Designing a minibinder for 6-carboxy-5,6,7,8-tetrahydropterin synthase

The target, from Planctomycetota: MTSDVFEVSLEKESLVFSSAHFITFNGNVCERLHGHNYRCKCRVIGTLDENGYVIDFIALRDTLQRIVGELDHHVLLPINHPTISVEKKDAEVIARFEEKRWVFPEEDCVLLPIANTTAELLAMWIADQLIARLDAKTKATLDKVVVSVDENHGQWASAESSI

The starting binder, 85 residues long: GEEEVYEAFYKQLRELYENGFSSVKRFDKNGELLASIDFDSDDEEEMDRKIKATALQFARITLRRLANGDGSDAALFSVLALLNQ

Folding the sequences together gives this model.
């Protein structure tokens, strides 16, 4: 018998990350390195568990805060990009696009297994990480998670991940 | 009873509000919105009144489900009775 569904929304000021990146668009245009003060929010949809809790919301919030914190104050680089190459060499990360080259200390970078560091693909990666890091107890009543990322004052991109 | 279920929902909604969540919505099996709360007030007394009102709404919905034999809320009621010990 299908039960009622609860949707709980989390939009907290601490769910922000300030990161630098560049993306490609229109086939072969690569932006200059720049930054955003990203905002992150989450909607969680689930049912009641045998213990009367809809979802372990504190664990979910703490996990999302940790994921966001790992991106904060870093250069985000796409290791699955078709035309941007990203290489670790010694204690450095080297990114290349055509004749352009960027060199960063390794510790300043997060290498993301995504094709481009767009808000949409960041939202998808965050959602996938959230699901992967939550334990079985927390996930027991989750139906889906929707993560939204805003890079510029209300230009939200969202990704849905079903359990 | 109603008081035990109410107190459990009040506690959970209070916890969500204090931990920075922005809203809770309850939908039936067909996707129809039954009740909701936005945690959108800086006035602590106003917010507490909203939480109390929503907790009561949620409790009444749950008790109606139990009266109609909707089994998923029976487990909730058993757990809520335990948590109020």
């Amino acid at each position: 018998m299908t039960s009622d569904v609860f949707e709980v929304s989390l939009e907290k000021e601490s769910l922000v990350f300030s990161s630098a990146h560049f993306i490609t668009f229109n086939g072969n245009v690569c932006e200059r390195l720049h930054g955003h003060n990203y905002r992150c929010k989450c909607r969680v949809i689930g049912t009641l568990d045998e213990n009367g809790y809809v979802i372990d919301f504190i664990a979910l919030r703490d996990t999302l805060q940790r994921i966001v914190g790992e991106l904060d104050h870093h250069v985000l680089l796409p290791i699955n990009h078709p035309t941007i190459s990203v290489e670790k060499k010694d204690a450095e990360v080297i990114a290349r696009f055509e004749e352009k080259r960027w060199v960063f200390p390794e510790e300043d970078c997060v290498l993301l297994p995504i094709a481009n560091t767009t808000a949409e693909l960041l939202a998808m990666w965050i959602a996938d990480q959230l699901i992967a890091r939550l334990d079985a107890k927390t996930k027991a009543t989750l139906d889906k998670v929707v993560v939204s990322v805003d890079e510029n004052h209300g230009q939200w991109a969202s990704a849905e991940s079903s359990i | 009873g109603e008081e035990e279920v109410y107190e459990a929902f009040y506690k959970q909604l209070r916890e969500l509000y204090e931990n920075g969540f922005s809203s809770v919505k309850r939908f039936d099996k067909n996707g129809e919105l039954l009740a909701s709360i936005d945690f959108d007030s800086d006035d602590e007394e106003e917010m507490d009144r909203k939480i109390k009102a929503t907790a009561l709404q949620f409790a009444r919905i749950t008790l109606r489900r139990l009266a109609n034999g909707d089994g998923s809320d029976a487990a909730l009621f058993s757990v809520l009775a335990l948590l109020n010990q």

The binder's first strand pairs with the target strand running from Val5 to Ser9. Its first helix and the following loop cover a largely hydrophobic patch around target Val8, Tyr53 and Phe57. All structures and binding effects here are computed, not observed. Substitutions are in the binder, and each design is compared with its parent, the best design so far.

1. Leu76Ser/Leu82Phe changes the third helix, where Leu76 grazes target Leu48 and Leu82 has no lasting target contact. Carrying these, the binder is predicted to attach less firmly, so the parent stays. Neither new residue holds a target contact, leaving the loss unexplained.

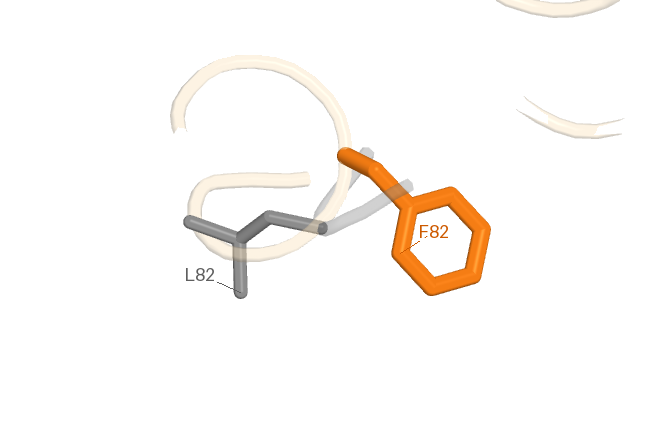
Leu82Phe, with no target residue near enough to draw; close-ups show old side chains gray, new ones orange and target residues blue. Throughout, dashed lines are the polar contacts of just the one model drawn; a bond that most other predictions lack is treated as absent in the text.

2. Arg26Tyr/Ala75Leu replaces a strand arginine that lies against target Phe6 and forms a salt bridge with Asp4, and a third-helix alanine brushing target Glu50. The predicted affinity trails the parent's badly, and both are dropped. Tyr26 still packs on target Asp4 and Phe6, while Leu75 skims Asp4 and Leu48. The binder shifts, perhaps to accommodate the bulkier leucine.

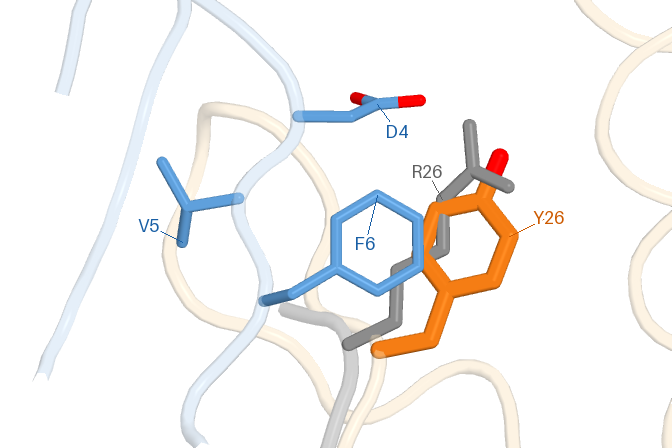
Arg26Tyr with target Asp4, Val5 and Phe6.

3. Val24Ala/Ala75Leu shortens the strand valine resting on target Val8 and enlarges the alanine near target Glu50. The binder is expected to show a large loss in affinity, so the parent stands. Ala24 scarcely reaches the target, Leu75 finds no stable partner, and binder Phe21 leaves target Arg61. A second shifted pose casts suspicion on Leu75, although thinner packing at 24 may contribute.

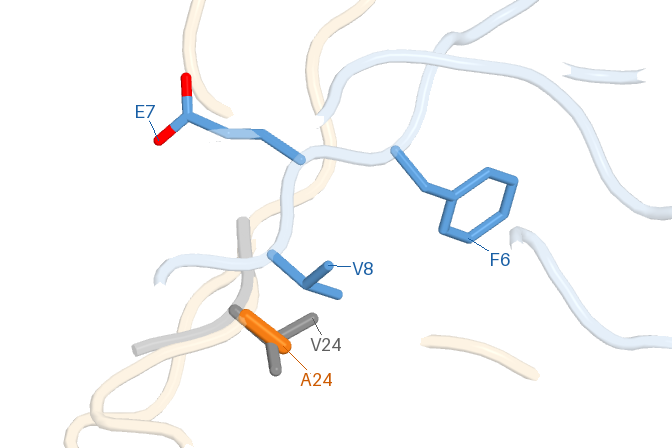
Val24Ala with target Phe6, Glu7 and Val8.

4. Leu16Ala/Arg26Tyr/Lys29Pro alters a first-helix leucine on target Val8 and Phe57, the arginine paired with target Asp4, and a loop lysine grazing target Thr2 to Asp4. Predicted binding moves sharply downward, and the set is discarded. No reliable binding arrangement emerges, so no single substitution can be blamed.

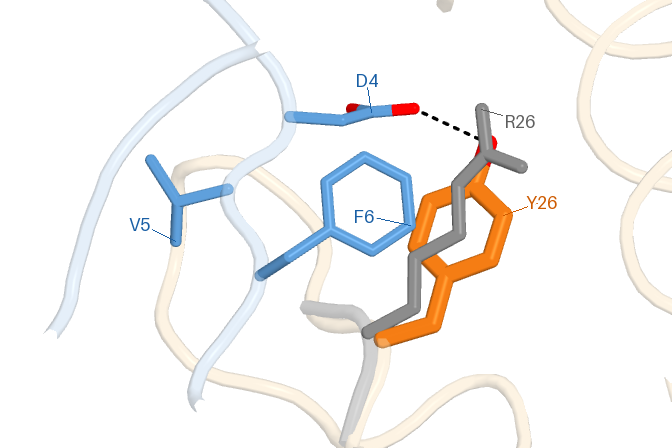
Arg26Tyr beside target Asp4, Val5 and Phe6.

5. Asn19Ser/Ser22Arg/Leu34Met changes a first-helix asparagine touching target Ile58 and Arg61, a strand serine hydrogen-bonded to target Ser9, and a second-strand leucine near target Asp4. The binder is predicted to attach less firmly, and the parent remains. Ser19 keeps target Arg61 but loses Ile58, and Met34 makes no lasting contact. Arg22 preserves backbone pairing and reaches target Glu11 but lacks the serine's side-chain bond, a possible cost.

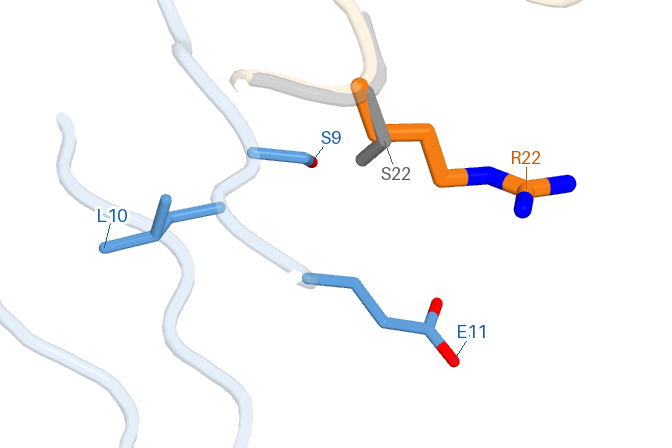
Ser22Arg with target Ser9, Leu10 and Glu11.

6. Val24Ile/Arg26Tyr/Leu76Ala revisits the residues on target Val8, on Asp4 and Phe6, and near Leu48, respectively. The computed affinity roughly equals that of the parent, which is retained. Ile24 adds target Phe6, Tyr26 packs without a salt bridge, and Ala76 loses touch. Gains and losses may cancel, but that salt bridge appears dispensable.

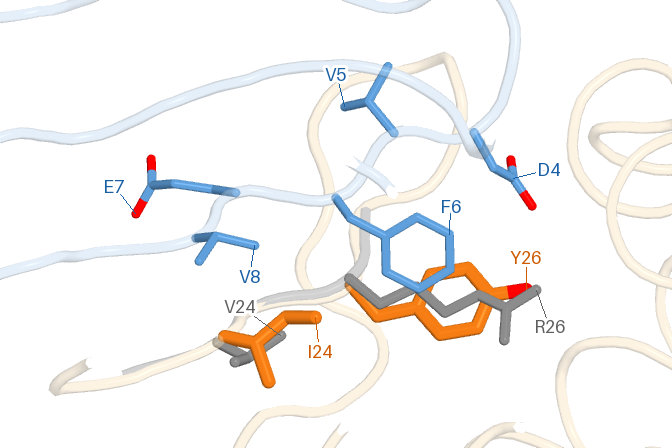
Arg26Tyr and Val24Ile along target Asp4 to Val8.

7. Leu16Ala/Lys29Pro/Ser78Ile changes the leucine on target Val8 and Phe57, the lysine near the target's N-terminus, and a third-helix serine with no regular target contact. The binder is expected to gain affinity, and becomes the parent. Ala16 keeps target Phe57, which binder Glu15 now also touches. Pro29 settles on target Thr2 and Ser3, while Ile78 has no steady partner. Proline may stiffen the loop helpfully, but the credit cannot be divided.

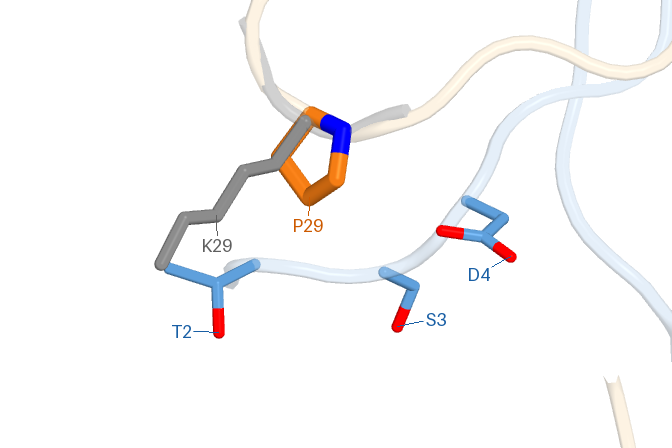
Lys29Pro with target Thr2, Ser3 and Asp4.

8. Ala16Gln/Arg26Gln/Phe27Tyr affects the alanine on target Phe57, the arginine on target Asp4 and Phe6, and a strand phenylalanine backbone-paired with target Val5. Predicted binding heads steeply downward, and the parent is kept. The binder has no dependable placement, so contacts offer no explanation.

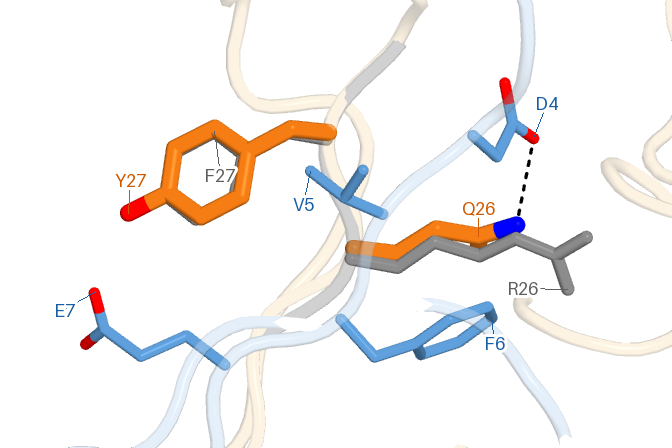
Arg26Gln and Phe27Tyr with target Asp4 to Glu7.

9. Gln12Asn/Ala16Arg changes the alanine on target Phe57 and a first-helix glutamine that packs on target Tyr53 and hydrogen-bonds to the Gly52 and Val54 backbone. The binder is predicted to attach far less firmly, and neither is kept. Asn12 retains target Tyr53 but loses the hydrogen bonds, probably because it is shorter. Arg16 reaches target Val8 and Phe57, bringing charge to a greasy surface.

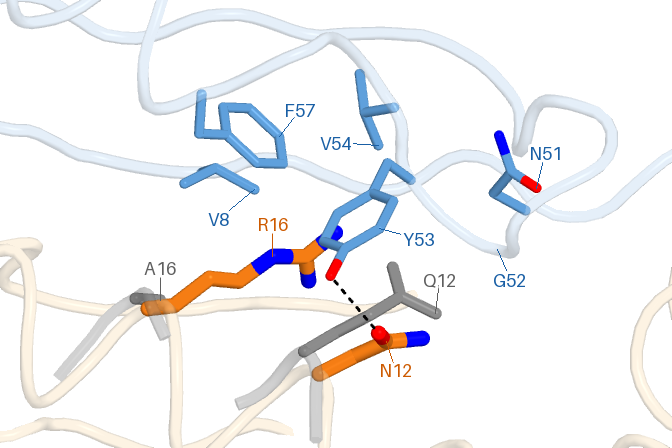
Gln12Asn and Ala16Arg with target Val8, Asn51 to Val54, and Phe57.

10. Glu15Lys/Lys25Tyr replaces a first-helix glutamate on target Phe57 and Ile58, and a strand lysine paired by backbone and salt bridge with target Glu7. The expected affinity falls far short of the parent's, so both are dropped. No trustworthy complex is modelled. Tyrosine cannot form the salt bridge, but the charge reversal at 15 could also matter.

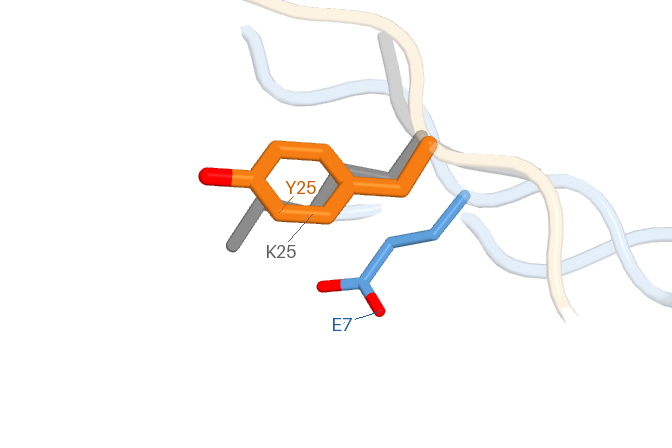
Lys25Tyr with target Glu7.

11. Phe21Leu/Arg26Glu/Phe77Arg changes the loop phenylalanine nestled among target Val8, Leu10, Phe57, Leu60 and Arg61, the arginine paired with target Asp4, and a third-helix residue grazing target Glu50. A large loss in affinity is predicted, and the parent stays. Leu21 reaches only target Val8 and Phe57, and Glu26 puts negative charge beside target Asp4. Both plausibly outweigh Arg77's packing on target Glu50.

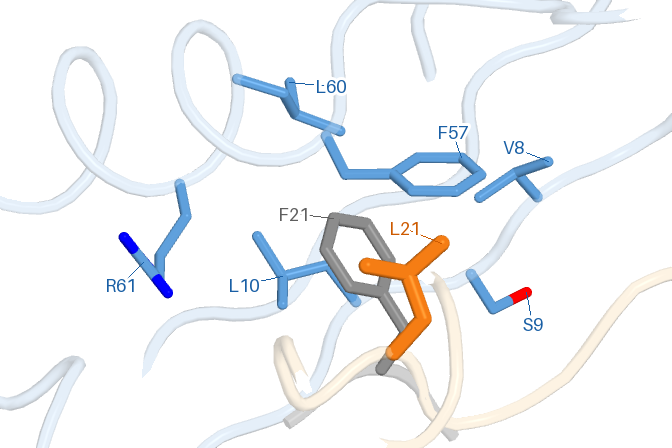
Phe21Leu with target Val8, Ser9, Leu10, Phe57, Leu60 and Arg61.

12. Ala8Thr/Lys11Glu alters two first-helix residues without persistent target contacts. Computed binding moves upward, making this the parent. Thr8 lightly touches target Asn51 to Tyr53, Glu11 has no steady partner, and binder Lys25 loses its salt bridge to target Glu7. Threonine may extend the interface, but these contacts hardly explain the gain.

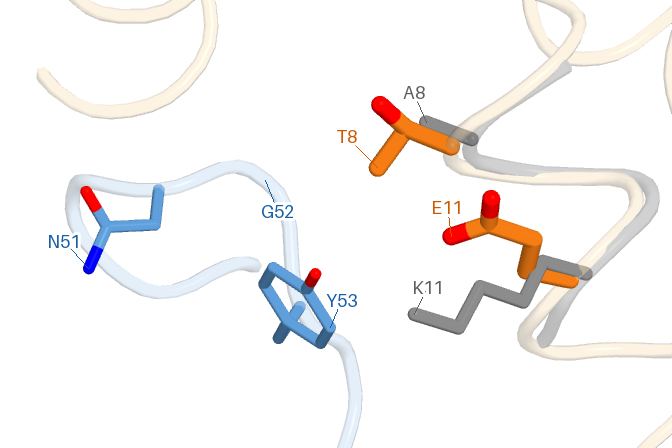
Ala8Thr and Lys11Glu with target Asn51, Gly52 and Tyr53.

13. Arg26Tyr/Thr62Ala changes the arginine on target Asp4 and Phe6, and a second-helix threonine brushing target Leu48. The binder is predicted to attach more firmly, and both carry forward. Tyr26 now hydrogen-bonds to target Asp4 while packing on Phe6, and Ala62 loses contact. Tyrosine may suit this mixed acidic and aromatic spot, but its varied record suggests that the accompanying substitutions matter.

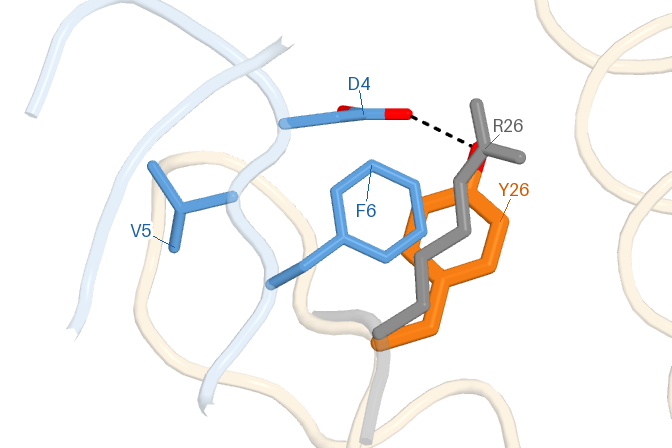
Arg26Tyr against target Asp4, Val5 and Phe6.

14. Glu15Asn/Ala16Asn/Phe27Arg replaces two residues on target Phe57, the glutamate also lying near target Asp56, and the phenylalanine now resting on target Glu7. The predicted affinity trails the parent's by a wide margin, and the set is dropped. Arg27 gains a salt bridge to target Glu7 and Asn16 keeps Phe57, but Asn15 barely reaches it. Binder Thr8 and Gln12 lose contacts with target Gly52, suggesting a loosened first helix.

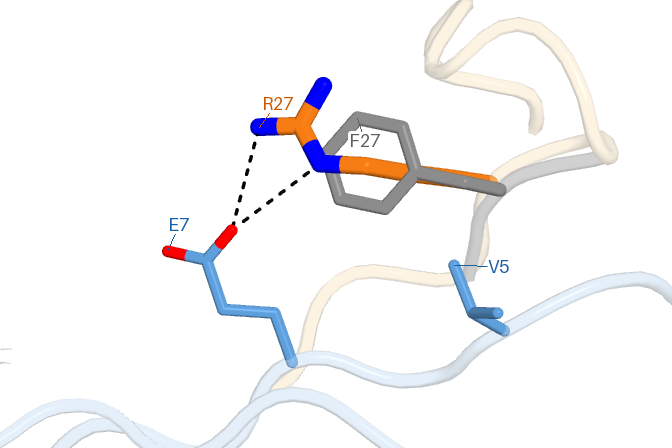
Phe27Arg with target Val5 and Glu7.

15. Phe21Ser/Val24Leu/Ala74Leu changes the phenylalanine in the hydrophobic patch, the valine on target Val8, and a third-helix alanine grazing target Ser3. The binder is expected to lose much affinity, so the parent stands. Leu24 adds target Phe57 and Leu74 meets target Leu48, but Ser21 only skims the patch. As with leucine at 21, losing the broad ring is a likely cost.

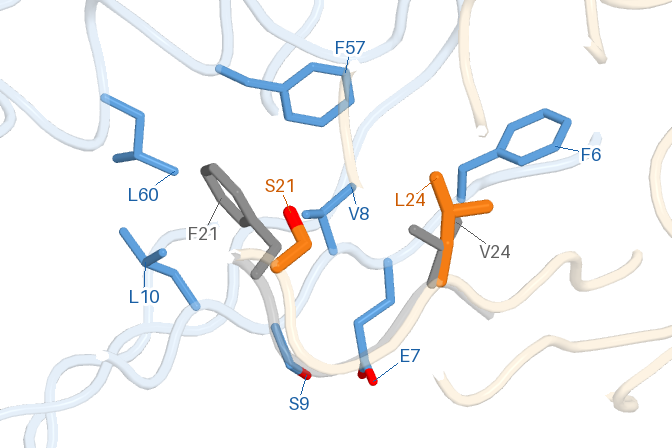
Phe21Ser and Val24Leu with target Phe6 to Leu10, Phe57 and Leu60.

16. Gln12Lys/Leu82Val replaces the glutamine bonded to the target Gly52 and Val54 backbone, and a leucine now brushing target Asn51 and Gly52. Predicted binding turns sharply downward, and the parent remains. No convincing pose appears. Lysine, like asparagine, may fail to reproduce glutamine's bonds, though neither was tested alone.

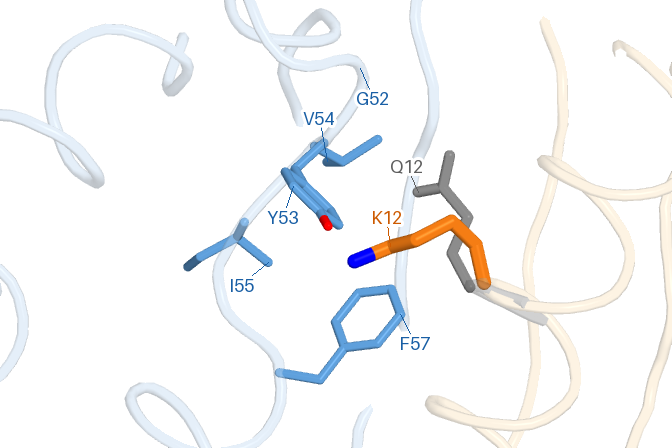
Gln12Lys with target Gly52 to Ile55 and Phe57.

17. Phe27Tyr/Asp73Pro changes the phenylalanine against target Val5 and Glu7, and a loop aspartate hydrogen-bonded to target Ser3 and the Asp4 backbone. The binder is predicted to attach much less firmly, and both are discarded. Its placement is uncertain, as in the earlier design with Tyr27. That hydroxyl may fit poorly, or proline may disrupt the loop's bonds.

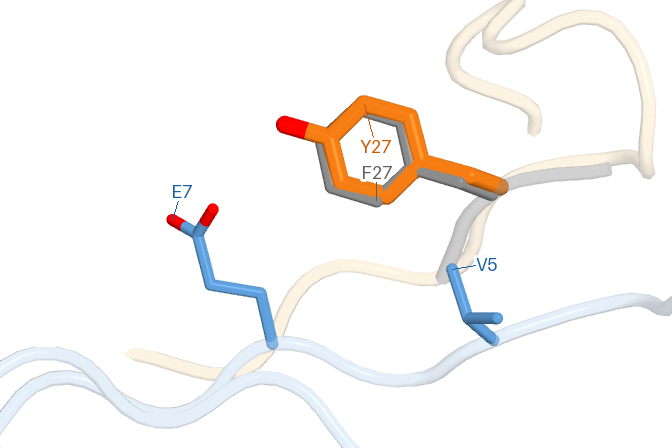
Phe27Tyr with target Val5 and Glu7.

The best overall is design 13, which carries Ala8Thr/Lys11Glu/Leu16Ala/Arg26Tyr/Lys29Pro/Thr62Ala/Ser78Ile. It has a confidently modelled interface and is predicted to bind far better than the start. It includes all three substitutions from design 4, a reminder that effects depend on context.

Its sequence: GEEEVYETFYEQLREAYENGFSSVKYFDPNGELLASIDFDSDDEEEMDRKIKATALQFARIALRRLANGDGSDAALFIVLALLNQ

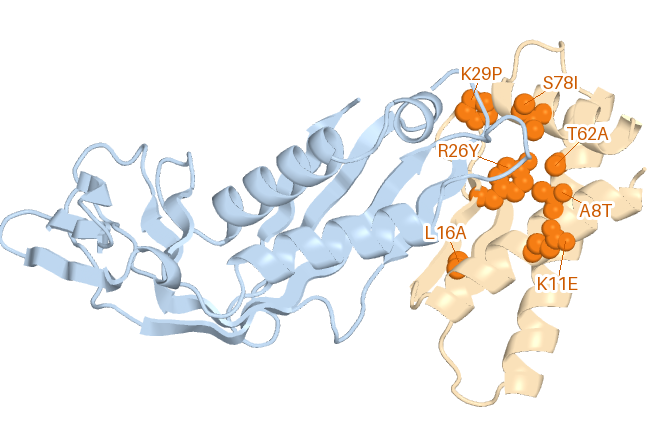
The final complex, with the target pale blue, the binder pale orange and side chains that differ from the start as orange spheres.

The predictions favor a binder whose residues 22 to 27 pair with target Val5 to Ser9. Along that strand they favor serines at 22 and 23, valine or perhaps isoleucine at 24, lysine at 25 facing target Glu7, tyrosine at 26 over target Asp4 and Phe6, and phenylalanine at 27, with proline at 29 beyond it. The target's hydrophobic patch appears to want a broad aromatic ring at 21 and a small nonpolar residue at 16. Its Gly52 to Val54 loop suits glutamine at 12, with threonine at 8 nearby. Binder Phe9 and Phe58 cover target Phe6, and binder Asn19 and Arg65 meet target Arg61 and Asp4, respectively.

The predictions disfavor shrinking Phe21, replacing Gln12 or Phe27, larger polar residues at 16, glutamate at 26 and leucine at 75. Each preference is an inference, since every design changes several residues together.